# Nanobody Variants against a CARD Domain-Containing Protein from Cyprinidae

The most distinctive feature of this site was a glutamate on a helix of the target, set among serines, a tyrosine and a methionine: an acid within a mostly small, polar and hydrophobic surface. The target was a CARD domain-containing protein from Cyprinidae, and the sequence studied may be only one domain of it. The binder was a nanobody. All structures were modelled, and every effect on binding was judged by a computed interface score, not by a measurement.

Target sequence: NFEKFGSKTVLKLKQSVILVIRVKMVMPIVDELRSGGMLEWEPYCKIRAADTNQKKMRELYEVLHSGGDKVKSAFYSQLEMQEPCLFRDLGKAP

Starting nanobody: DVQLVESGGGVVQPGGSLRLSCVASGYIYKYDPLGWYRQAPGKEREKVAHIVNERFPLYADSAKGRFTISRDESKNTVYLQMNSLRPEDTAAYYCRALIVRLLVIYWGQGTLVTVSS

Modelled complex:
């Protein structure tokens, strides 16, 4: 986040690789998405069954990529809550 | 572009309540998260709450149980009902919008909340 008075901040990056590598709180995010009705049962089970965070995040990313604005918004909201330092880094300009 | 205008700040005694409002205008979709951050003197700005829709509010630990965020899509307005206010809640409160399709964050100008006896 670039905190400017009365301003906007562009979140940089095409995010797929960074999200797969850096997100550690994958299941807390996924559980909240499921409980909030943002993630269907079948995709949820696939993510849960994956045996590493990296595999879980790859499965989640496929859901996000194919999903609409609603699920993307929920994901970025949860990412900010669960991974605040990573989210802040995504908002920094080079 | 997006504009955010906050209102509802003021001076209140400990234990009191305030309701903040933020009117959003411009290119905002109903699922773009709207929320509140605050910044106390000498501290970094911190999240208070945001909402994607009525079924998906998210709160920081400091706000849980005392603050309620809600959104009126027909008025493009987000509210923060703050109850049981404490002196440590004293801060400038900023409305924030995350425009997901653009990955852009917009900030309001802020509204001051002072909790003191």

Numbering is sequential along each chain. The glutamate was the target's E80. In the starting model, the binder's K47 and R96 formed salt bridges with it, and the binder's Y37 hydrogen-bonded to it. Around this charged centre, the binder's CDR1 and CDR2 lay along the target helix containing S73 and S77, while its CDR3 paired through the backbone with the target strand at S7 and T9 and with L11 just beyond. Each variant below was compared with the incumbent, the best-ranked design at that point.

## N53->R

The first variant carried N53->R in CDR2, and it ranked worse than the starting design, which remained the incumbent. N53 had made only slight contact with the target's M38 and K70. The arginine could not be placed reliably in the model. A plausible reason is charge: the mutation brought a positive side chain towards the target's K70, which is also positive.

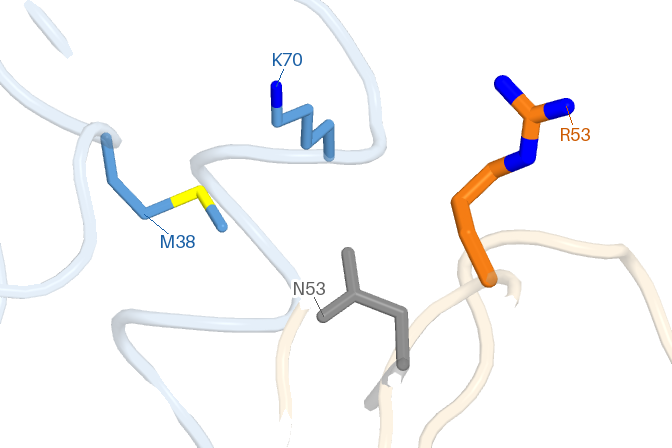
N53->R in close-up, with the old side chain in gray, the new one in orange and target residues M38 and K70 in blue. Dashes in these pictures mark polar contacts in a single prediction; only those that persist from model to model count as bonds in the text.

## P33->L/F56->Y

This variant joined P33->L in CDR1 with F56->Y in CDR2. Its predicted affinity was higher, and it became the incumbent. P33 had touched the target's S73; L33 reached S73, Y76 and S77. F56 had packed against the target's G36, M38, A74 and Q78, whereas Y56 kept only a light contact with K70. The broader reach of the larger, hydrophobic leucine may have helped, but the two mutations were not separated.

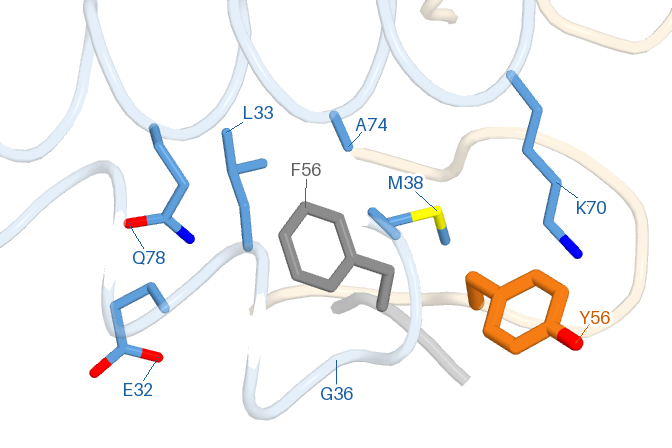
F56->Y in close-up, with target residues including G36, M38, K70, A74 and Q78.

## Y31->N

Y31->N, a single mutation in CDR1, was predicted to be strongly deleterious, and the incumbent stood. Y31 had rested against the target's D69 and K70, and its backbone had hydrogen-bonded to S73. The model gave no dependable position for N31. Asparagine is smaller and has no aromatic ring, so lost packing against D69 and K70 is the likely cause.

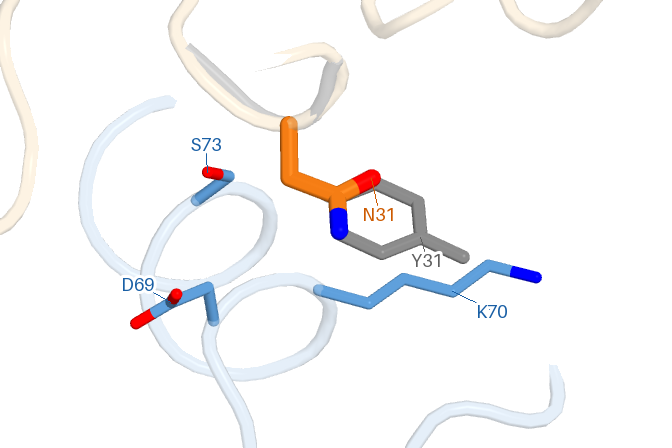
Y31->N laid onto the earlier design's pose, with target residues D69, K70 and S73.

## R101->N/I105->K

Two CDR3 mutations, R101->N and I105->K, were made together, and the modelled interface deteriorated sharply. The variant was not carried forward. In the incumbent, R101 formed a salt bridge with the target's D69, while I105 packed on L11 and paired through its backbone with T9. Neither new side chain was confidently placed. Asparagine cannot replace arginine's charge, and lysine puts a charge where a hydrophobic residue had met L11; either change could account for the loss.

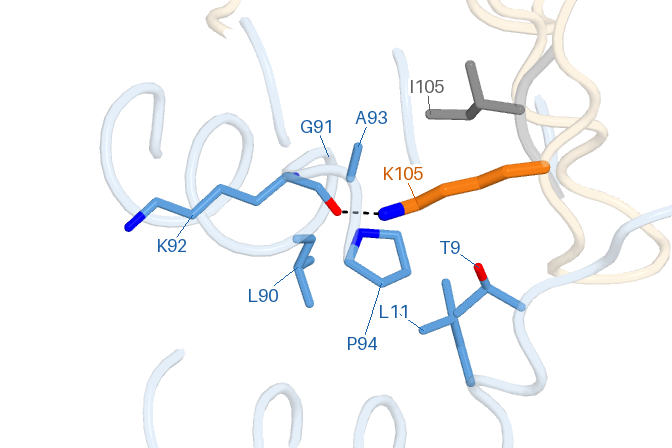
I105->K in close-up, with target residues including T9 and L11.

## L33->W/L58->I

L33->W in CDR1 and L58->I in CDR2 formed the next variant, which was far inferior by the score, so the incumbent was unchanged. L33 had packed on the target's S73, Y76 and S77, and L58 on M81. The model settled on no trustworthy arrangement for either replacement. Tryptophan's bulk may have been too great for the space leucine filled, though the contribution of L58->I is unknown.

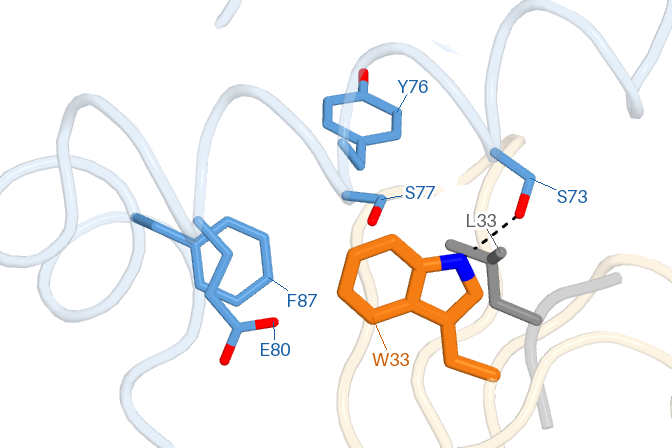
L33->W in close-up, with target residues S73, Y76, S77, E80 and F87.

## Y29->V/Y31->Q

Here two CDR1 tyrosines were replaced, by Y29->V and Y31->Q. The variant ranked worse, and the incumbent was kept. Y29 had packed on the target's D69; Y31 had contacted D69 and K70, with its backbone hydrogen-bonded to S73. The new contacts could not be read with confidence. Both mutations removed an aromatic ring, which probably weakened packing at this edge of the site, but their shares cannot be divided.

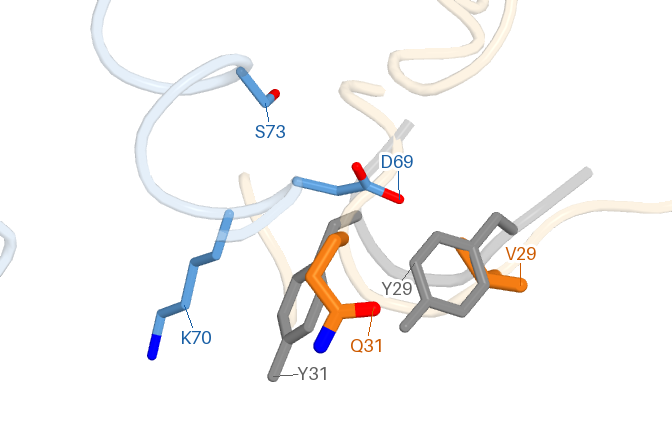
Y29->V/Y31->Q in close-up, with target residues D69, K70 and S73.

## L98->W/V104->Y

With L98->W and V104->Y, both in CDR3, predicted affinity was much lower, and the design was set aside. L98 had packed on the target's F87, and V104 on K8 and V10. The model offered no clear placement for the two aromatic side chains. Both are much larger than the residues they replaced, so crowding is a reasonable inference.

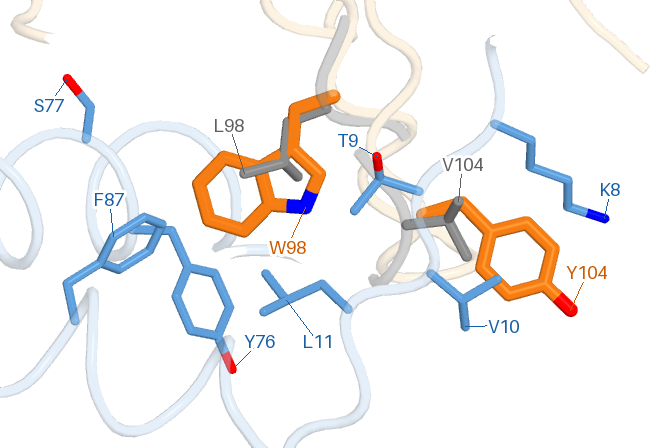
L98->W/V104->Y in close-up, with target residues including K8, V10, L11, Y76 and F87.

## L103->M

L103->M, a lone CDR3 mutation, ranked far worse, leaving the incumbent in place. L103 had paired through its backbone with the target's L11 and packed on L11, Q15 and Y76. M103 had no reliable modelled position. Both side chains are hydrophobic and similar in size, and the contacts do not explain so large a loss.

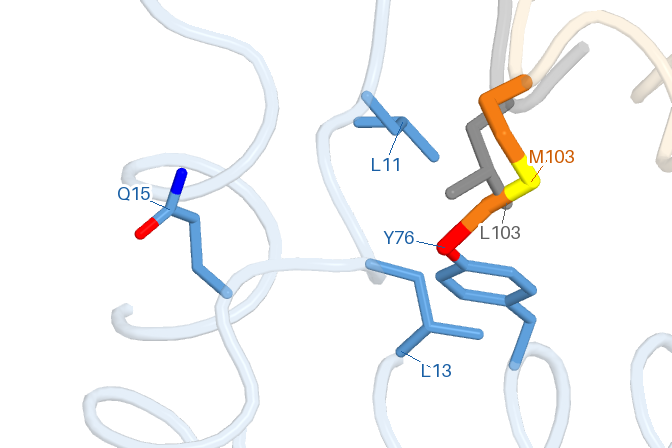
L103->M in close-up, with target residues L11, L13, Q15 and Y76.

## P57->I/L103->R

The next variant combined P57->I in CDR2 with L103->R in CDR3. It was superior by the score and became the new incumbent. Neither P57 nor I57 made a steady contact with the target. R103 kept the backbone pairing with the target's L11, but its packing moved from L11, Q15 and Y76 to L13. Elsewhere, the binder's Y37 and H50 gained contacts with E80, and its K47 gained one with M81. These shifts may have contributed, but the contacts do not show which mutation mattered.

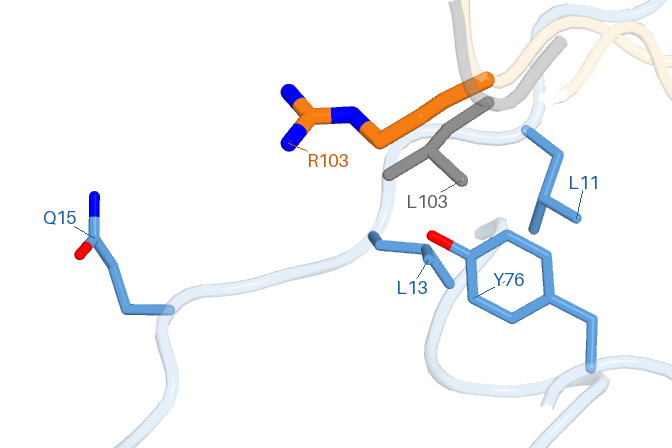
L103->R in close-up, with target residues L11, L13, Q15 and Y76.

## Y31->F/L33->P

Y31->F and L33->P, both in CDR1, together made a variant predicted to be strongly deleterious, and the incumbent held. F31 still packed on the target's K70 and kept the backbone hydrogen bond to S73, but it lost contact with D69. P33 touched S73 instead of Y76 and S77. The binder's R101 also lost its salt bridge with D69, and that missing charge pair is a likely part of the decline. The mutations were not tested apart.

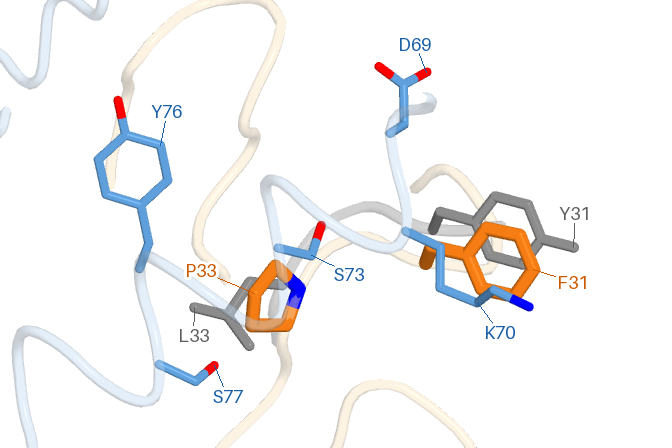
Y31->F/L33->P in close-up, with target residues D69, K70, S73, Y76 and S77.

## L33->P/L102->E

L33->P was next paired with L102->E in CDR3. The modelled interface again deteriorated greatly, and the variant was dropped. L33 had packed on the target's Y76 and S77, while L102 had no steady contact with the target. Neither replacement was modelled with confidence. Proline offers less hydrophobic reach than leucine, which may have mattered, but the effect of the added negative charge cannot be separated from it.

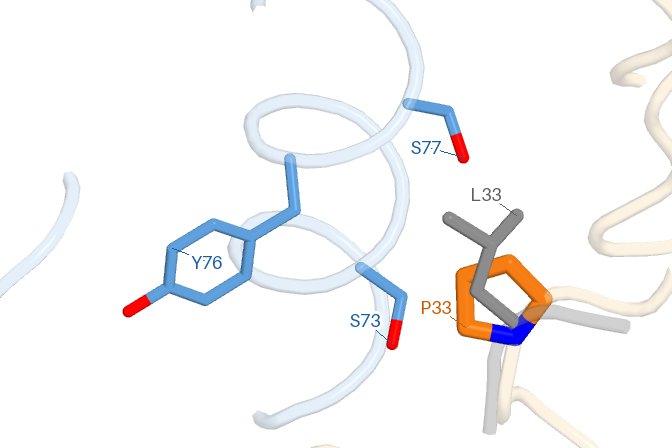
L33->P in close-up, with target residues S73, Y76 and S77.

## V52->I

V52->I, a single CDR2 mutation, was predicted to be beneficial, and the variant became the incumbent. V52 had packed on the target's S73; I52 touched both S73 and A74. The binder's Y56 also gained packing and a hydrogen bond with S77, although its contact with G36 and H50's packing on E80 were lost. Isoleucine's slightly larger hydrophobic side chain probably accounts for the added contact with A74.

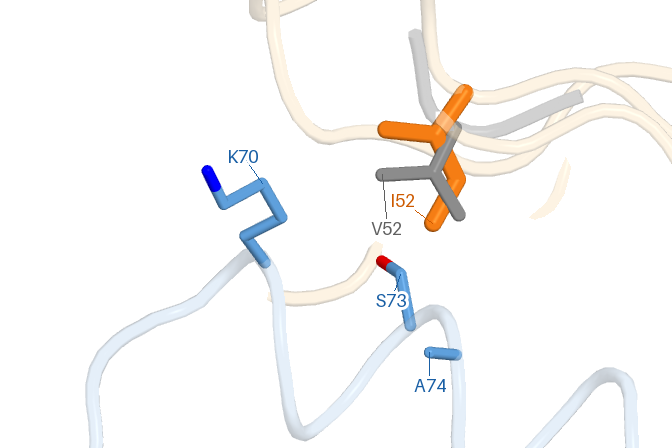
V52->I in close-up, with target residues K70, S73 and A74.

## L33->R/N53->R

This variant placed arginine at two positions, through L33->R in CDR1 and N53->R in CDR2. It ranked far worse and did not displace the incumbent. L33 had packed on the target's S77, and N53 had only grazed K70. The model located neither arginine securely. Added positive charge near the target's K70 is again a plausible cause, though the pair does not reveal how much each mutation cost.

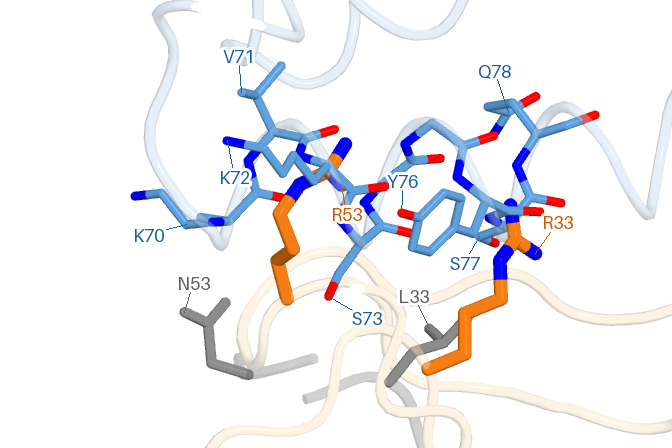
L33->R/N53->R laid onto the earlier design's pose, with target residues including K70, S73, A74, Y76 and S77.

## R96->V/Y106->R

R96->V and Y106->R, both in CDR3, came next. Predicted affinity was far lower, and the incumbent remained. R96 had formed a salt bridge with the target's E80, and Y106 had packed on K8. The variant's own contacts were too uncertain to interpret. Charge offers a likely explanation: valine cannot pair with E80, and arginine would be repelled by K8.

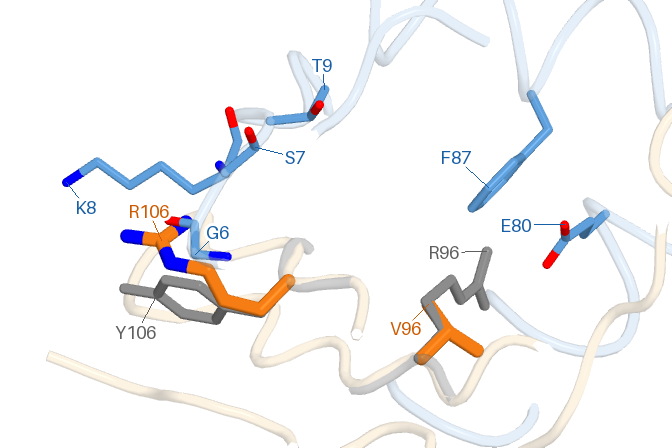
R96->V/Y106->R laid onto the earlier design's pose, with target residues including K8, T9, E80 and F87.

## Y29->R/I105->V

Y29->R in CDR1 was joined by I105->V in CDR3, and the variant was far inferior by the score. The incumbent was retained. Y29 had packed on the target's D69, but R29 held no steady contact. V105 preserved the backbone pairing with T9 and the packing on L11, but lost F87, as expected from a shorter side chain. The binder's R101 also lost its salt bridge with D69. Which loss weighed most is unresolved.

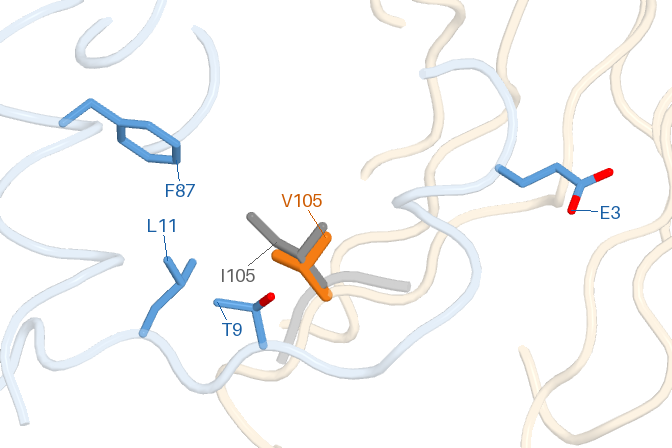
I105->V in close-up, with target residues E3, T9, L11 and F87.

## Y29->F/Y56->R

The last variant combined Y29->F in CDR1 with Y56->R in CDR2. It was predicted to be highly deleterious, and the incumbent stood. Y29 had packed on the target's D69; Y56 had packed on M38, A74 and S77 and hydrogen-bonded to S77 and Q78. Neither new side chain had a dependable pose. Replacing an aromatic ring with a charged chain at position 56 probably disrupted that packing, but the part played by Y29->F is unknown.

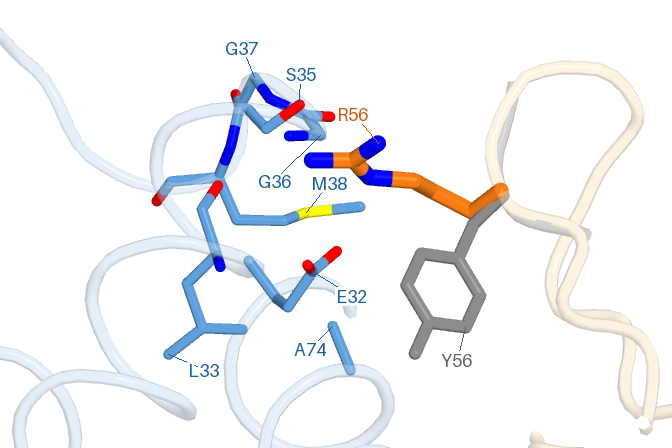
Y56->R laid onto the earlier design's pose, with target residues including G36, M38 and A74.

## The final design

The best-ranked design was the V52->I variant, which also carried P33->L, F56->Y, P57->I and L103->R. By the score it was far superior to the starting nanobody, though its modelled interface was only moderately confident.

Final nanobody: DVQLVESGGGVVQPGGSLRLSCVASGYIYKYDLLGWYRQAPGKEREKVAHIINERYILYADSAKGRFTISRDESKNTVYLQMNSLRPEDTAAYYCRALIVRLRVIYWGQGTLVTVSS

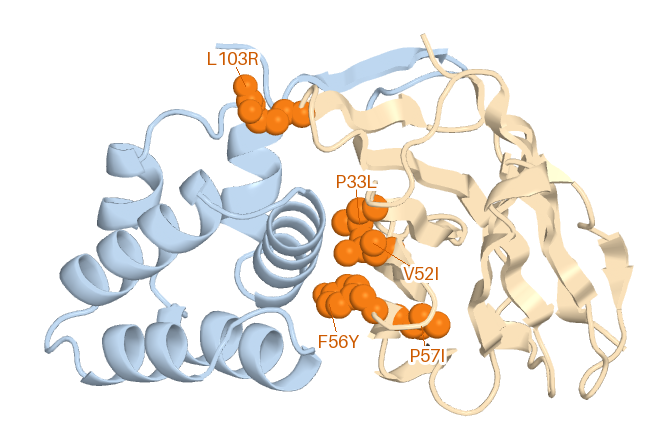
The whole final complex, with the target in pale blue, the binder in pale orange and the side chains that differ from the start as orange spheres.

## What this target wants from a binder

The predictions favored positive side chains facing the target's acids: the binder's K47 and R96 at E80, and R101 at D69. Variants that lost R96 or the R101 salt bridge ranked far worse, although always with other changes. Extra arginine near the target's K70 was disfavored, most clearly in N53->R alone.

Along the target's S73, A74 and S77, the predictions favored medium-sized hydrophobic residues. Isoleucine at position 52 has the clearest support, having been tested alone. Leucine at 33 ranked above proline, tryptophan and arginine, but only in paired tests. Tyrosine suited position 31, where asparagine alone was strongly disfavored; tyrosines at 29 and 56 were also favored, with less certainty.

In CDR3, the models favored keeping the backbone pairing with the target's T9 and L11, with isoleucine at 105 and moderate hydrophobic residues at 98 and 104. Position 103 resists a simple rule: methionine alone ranked far worse than leucine, while arginine ranked better alongside P57->I. The predictions therefore advise against assuming that similar side chains are interchangeable there.